# Fitting a helical minibinder to a DUF4145 domain-containing protein

Target, a DUF4145 domain-containing protein: MDELVQRCNSLLDDMTKFPLKQYDEYGELPYYYHTNMTQRLQKWISSVSNLISITVSERNHFHIECQKLISDEHFKTSVPYHVVERLSGLLESFRDELQQGLLRKLEYIVMATTFDEFLDHAEHFHKGGKQQESSVLASVVFEDTIRKIAKKNLIEEKGVDLETIINELTKIDVFTPVKANRAKGFGAVRNKALHAQWSEFDLKDVGGLISGTRELIEKYL

Starting binder, 67 residues: DEDFKEAFEDLKEPFSRLREKLKKYGLVDSNKELFDLIDEFIDSDVNGDPEAFAKFAKRFSDVFFNR

The site is a largely helical surface. Its hydrophobic middle, including target M111, F115, F118, L137 and V140, meets binder L11, F15 and L18 from helix 1 and F60 and F64 from helix 3. Target E107, E117, E133 and E143 form an acidic rim.

All structures and binding outcomes here are computed, and none is measured. Each trial mutates the best design so far, called the template.

## Trial 1: E6D/R17K/K58F

The predicted binding outcome, relative to the starting template, is a wash. In helix 1, K17 gives up the arginine's salt bridge to target E117, and D6 loses a marginal contact with target K130. In helix 3, F58 rests against target L194, which the lysine only grazed. These changes may cancel, or each may matter little.

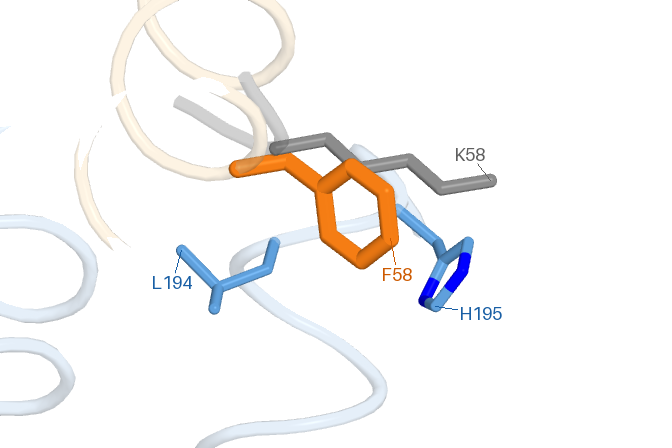
K58F beside target L194 and H195, with the old side chain gray, the new one orange and target residues blue. In every panel, a dashed line is a polar contact in that particular model; the text goes by what most predictions agree on, which may be fewer bonds.

## Trial 2: L18K/F65M/N66Q

This combination probably impairs binding severely, and no reliable placement emerges. In the template, L18 lies against target M111 and T114, F65 covers target E143, D144 and R147, and N66 is peripheral. Burying a lysine charge or losing the aromatic ring could each be costly.

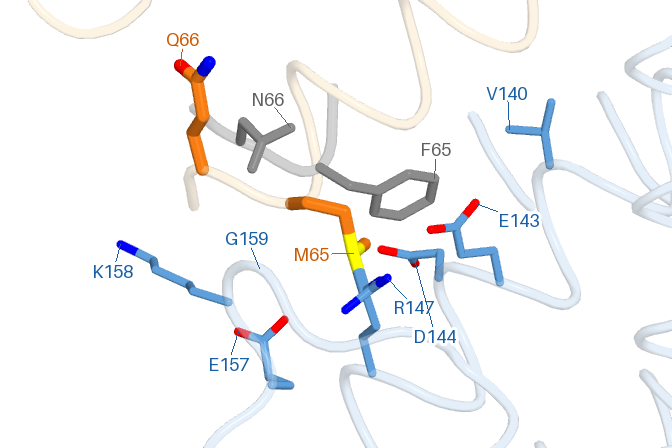
F65M and N66Q near target E143, D144, R147 and K158.

## Trial 3: L34F/F64T/F65H

These mutations seem to diminish predicted affinity sharply, leaving the binder's position uncertain. Small, polar threonine is an unlikely substitute for F64 against target M111 and F115. However, F65 also becomes more polar and L34 in helix 2 grows bulkier, so the cause is unresolved.

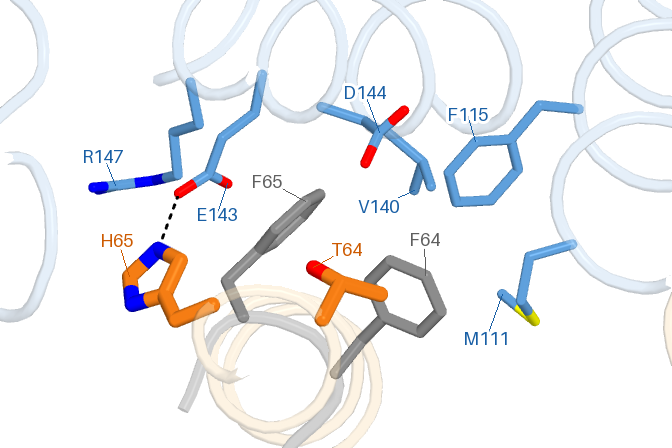
F64T and F65H with target M111, F115, E143, D144 and R147.

## Trial 4: A7I/L22A/S61D

Predicted binding is far worse than the template's, with no dependable bound arrangement. Isoleucine may crowd target E133, which A7 touches, while D61 could repel nearby target E143. L22 only brushes target M111, but shortening it might loosen the binder's core.

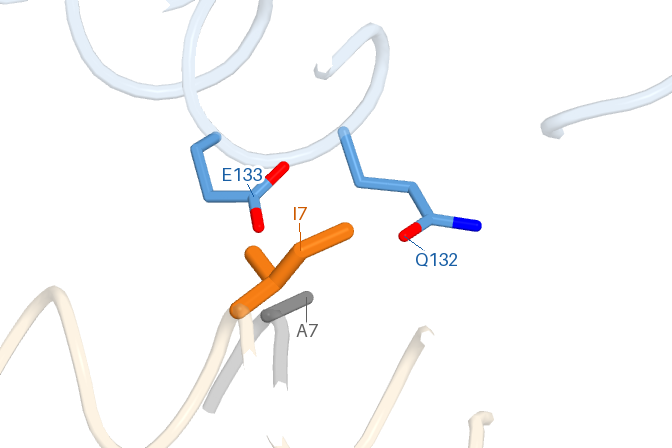
A7I near target Q132 and E133, with the variant laid onto the earlier design's pose.

## Trial 5: L34H

Carrying L34H, the modelled complex appears much less stable and has no well-defined geometry. L34 makes only glancing contact with target M111, too little to explain the loss. A polar imidazole here may disturb the hydrophobic packing that holds the binder's helices together.

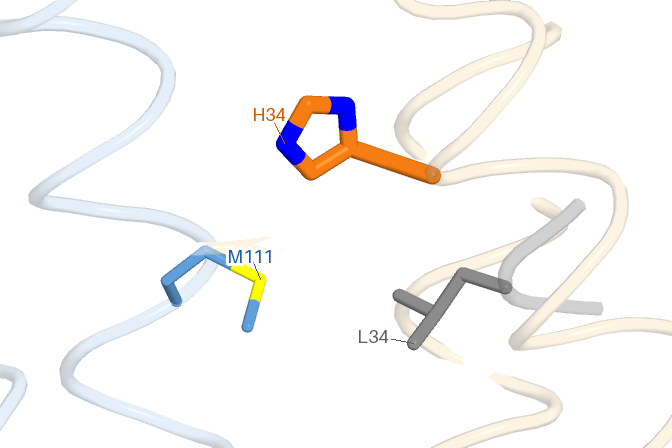
L34H beside target M111.

## Trial 6: Y25V

The computed outcome for Y25V is a loss. At the end of helix 1, tyrosine leans on target V110, whereas valine scarcely reaches it. The position seems to need reach as well as hydrophobicity.

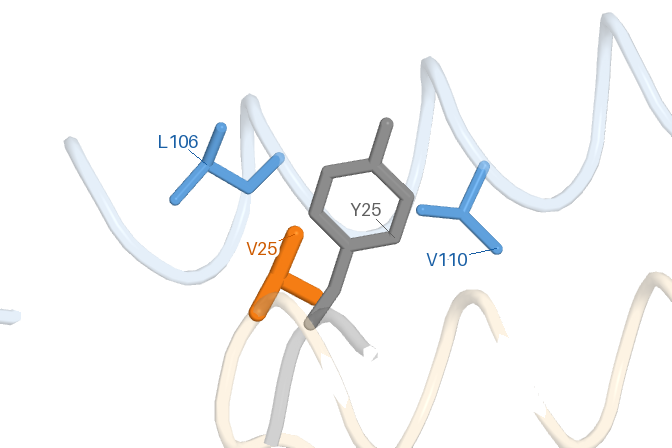
Y25V near target L106 and V110.

## Trial 7: A7S

A7S is predicted to improve binding greatly. Alanine simply touches target E133. Serine keeps that contact, meets target F125, and hydrogen-bonds to target K130 and E133. Its hydroxyl plausibly satisfies these charged neighbours while adding little bulk. Elsewhere, binder K58 settles against target H195. This variant becomes the template.

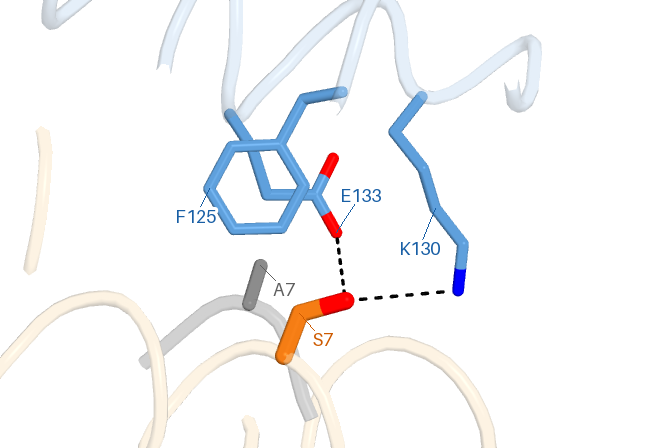
A7S among target F125, K130 and E133, with the old binder laid onto the new pose.

## Trial 8: S61T

S61T seems to leave predicted affinity intact. Threonine's extra methyl firms up a faint contact with target V140, while binder Y25 loses touch with target L106. With no net benefit, S61 stays.

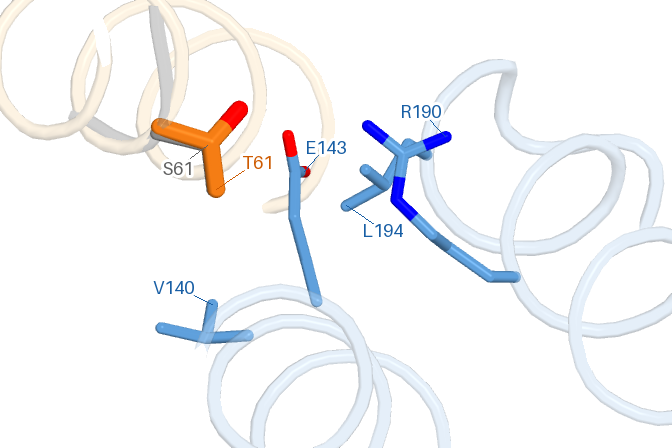
S61T near target V140, E143, R190 and L194.

## Trial 9: N66M

Predicted binding after N66M is on par with the template's. Asparagine skims target loop residues K158 and G159, and methionine skims only K158. Neither seems to contribute much, and N66 is retained.

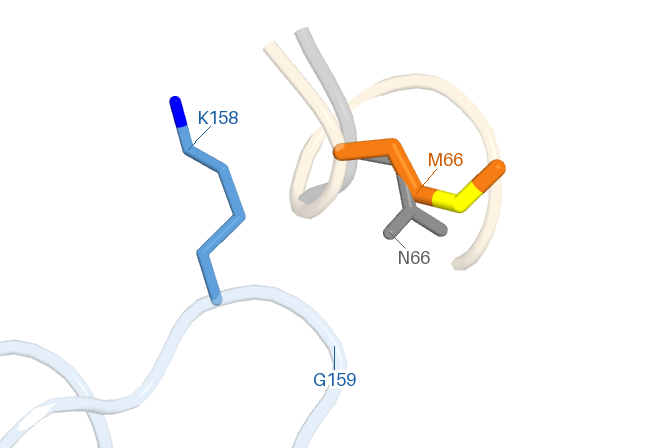
N66M beside target K158 and G159.

## Trial 10: A54E

With A54E, the modelled complex appears less stable. Alanine in helix 3 nestles among target L194, A196 and W198. Glutamate trades W198 for H195, and binder P50 also loses W198, while binder S7 leaves target F125. A new hydrogen bond from binder S61 to target E143 does not compensate. A long, charged side chain probably suits this snug, mostly nonpolar spot poorly.

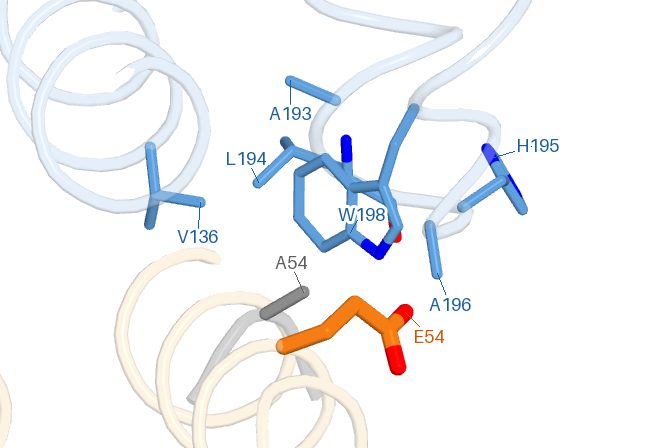
A54E among target L194, H195, A196 and W198.

## Trial 11: R17E/L22E/F53M

The predicted outcome is a large loss. E17 replaces the salt bridge to target E117 with a like charge, and E22 puts an acid at a probable core position. M53 keeps target L137 but loses V136. The binder shifts and its S7 no longer rests on target E133, though no single mutation can be blamed.

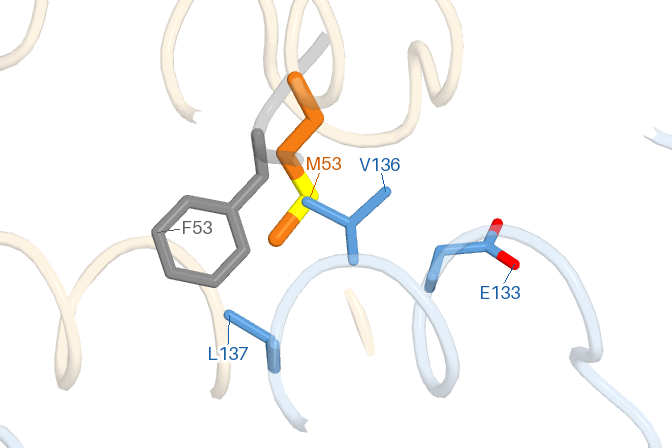
F53M near target E133, V136 and L137, with the old binder laid onto the new pose.

## Trial 12: D10T/P14L/L22E

In the model, this set probably impairs binding. T10 gains firmer contact with target F125, and L14 exchanges target F118 for L137 while keeping H121. E22 loses the leucine's faint contact with target M111, and binder F15 leaves target L137. L22E, shared with trial 11, is a suspect but is not isolated.

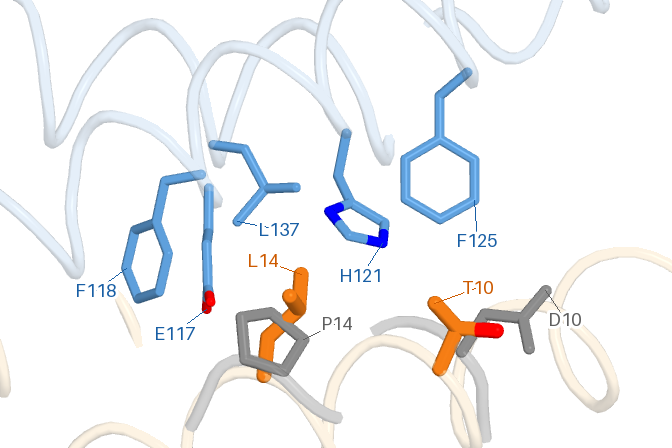
P14L and D10T with target F118, H121, F125 and L137.

## Trial 13: L11R

L11R seems to leave computed affinity unchanged. Arginine forms a salt bridge with target E133 but abandons leucine's contacts with target F125 and L137, and neighbouring contacts rearrange. Charge pairing apparently only offsets the lost packing, so L11 remains.

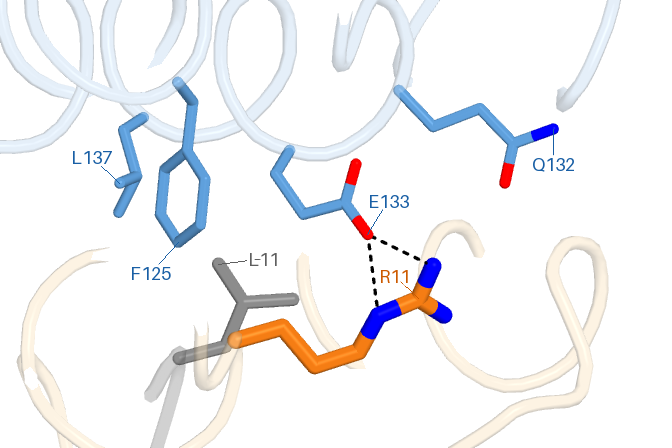
L11R near target F125, E133 and L137.

## Trial 14: P14L/K21R/K58R

Predicted binding is better than the template's. L14 keeps target F118 and H121 and adds L137, although binder F15 relinquishes that residue. Replacing proline may also steady helix 1. R21 stays on target V110, moves its hydrogen bond from target T113 to T114, and forms a salt bridge with target E117. R58 keeps target H195, adds L194 and hydrogen-bonds to the L194 backbone. This trial cannot apportion the credit, and all three mutations enter the template.

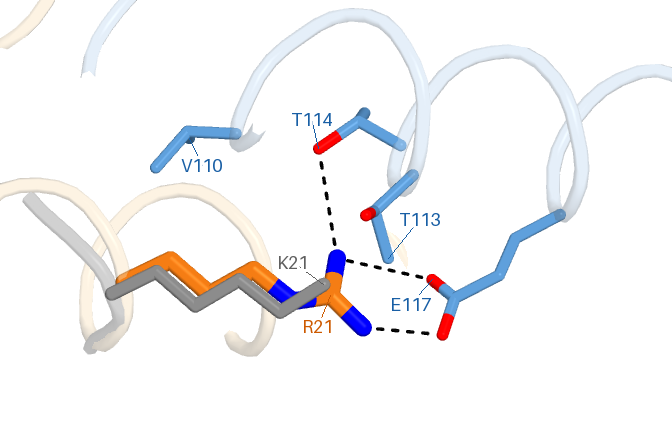
K21R with target V110, T113, T114 and E117.

## Trial 15: F4I/S7E/N31K

Carrying these mutations, the modelled complex appears far less stable. I4 loses the phenylalanine's contact with target E133. E7 forfeits serine's hydrogen bonds to target K130 and E133 and brings a like charge near the latter. Loop residue K31 pairs with target E107, but binder R67 loses its own bridge there. Given trial 7, S7E is a likely contributor.

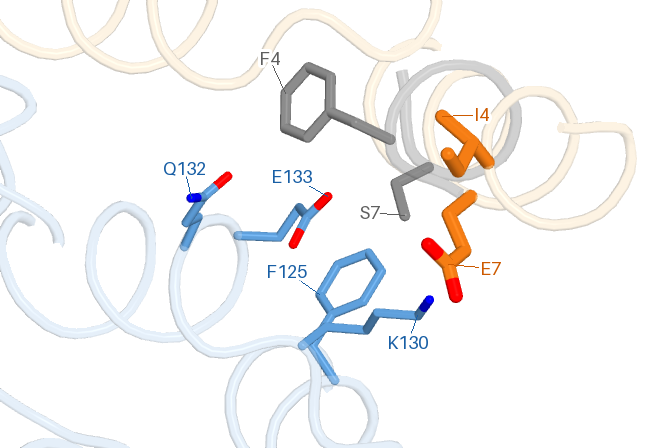
S7E and F4I near target F125, K130 and E133.

## Trial 16: R21K

The predicted outcome for this reversion is a wash. Lysine keeps the contact with target V110 and the salt bridge to target E117, but drops the hydrogen bond to target T114. That bond seems dispensable, suggesting that the gain in trial 14 owes more to P14L, K58R or both. The template keeps R21.

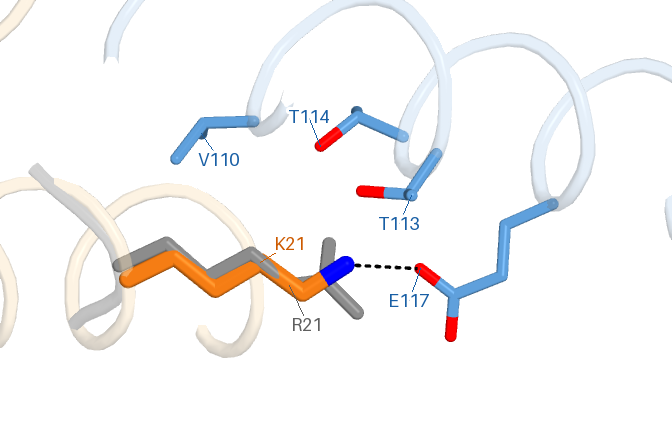
R21K with target V110, T113, T114 and E117.

## Trial 17: S7T/R21Y/F53L

These mutations are predicted to impair binding greatly, and the binder shifts. T7 retains a hydroxyl but not the hydrogen bonds to target K130 and E133. Y21 gives up target E117, reaching instead to target L106 and the L102 backbone. L53 trades target L137 for E133. Any of these could drive the displacement.

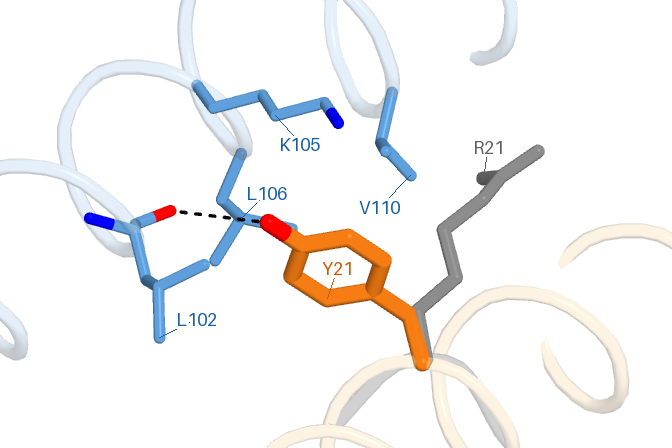
R21Y near target L102, L106 and V110, with the old binder laid onto the new pose.

## The resulting design

The best design comes from trial 14 and carries A7S/P14L/K21R/K58R. It is predicted to bind far better than the start, with a confidently modelled interface.

Final binder: DEDFKESFEDLKELFSRLRERLKKYGLVDSNKELFDLIDEFIDSDVNGDPEAFAKFARRFSDVFFNR

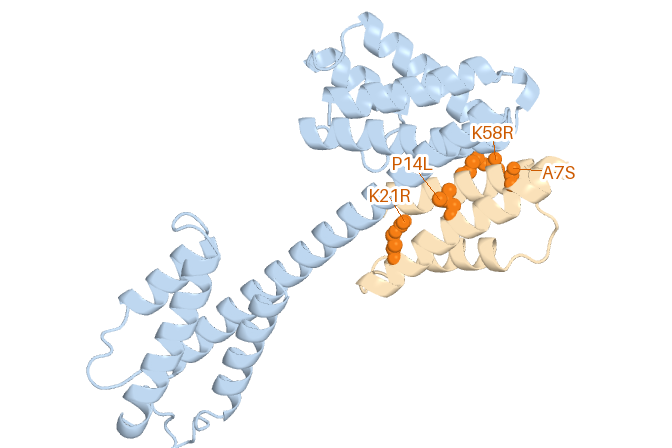
The whole final complex, with the target pale blue, the binder pale orange and side chains that differ from the start as orange spheres.

## What the target wants

The predictions favor a hydrophobic centre: binder L11, L14, F15 and L18 along helix 1, with F53, F60 and F64 along helix 3. Aromatic Y25 and F65 extend the interface to target V110 and R147. At the rim, the clearest preference is serine at binder position 7, bonding to target K130 and E133. The favored design also presents R17 and either arginine or lysine at 21 to target E117, R67 to target E107, and R58 to the target L194 backbone.

Single mutations argue against shortening binder Y25 to valine, replacing small A54 with glutamate, or putting histidine at L34. Combined mutations suggest, less firmly, avoiding larger residues at 7, polar replacements for L18, L22, F64 and F65, and acids facing the target's glutamates. Binder positions 61 and 66 tolerate the individual changes tried, without predicted gain.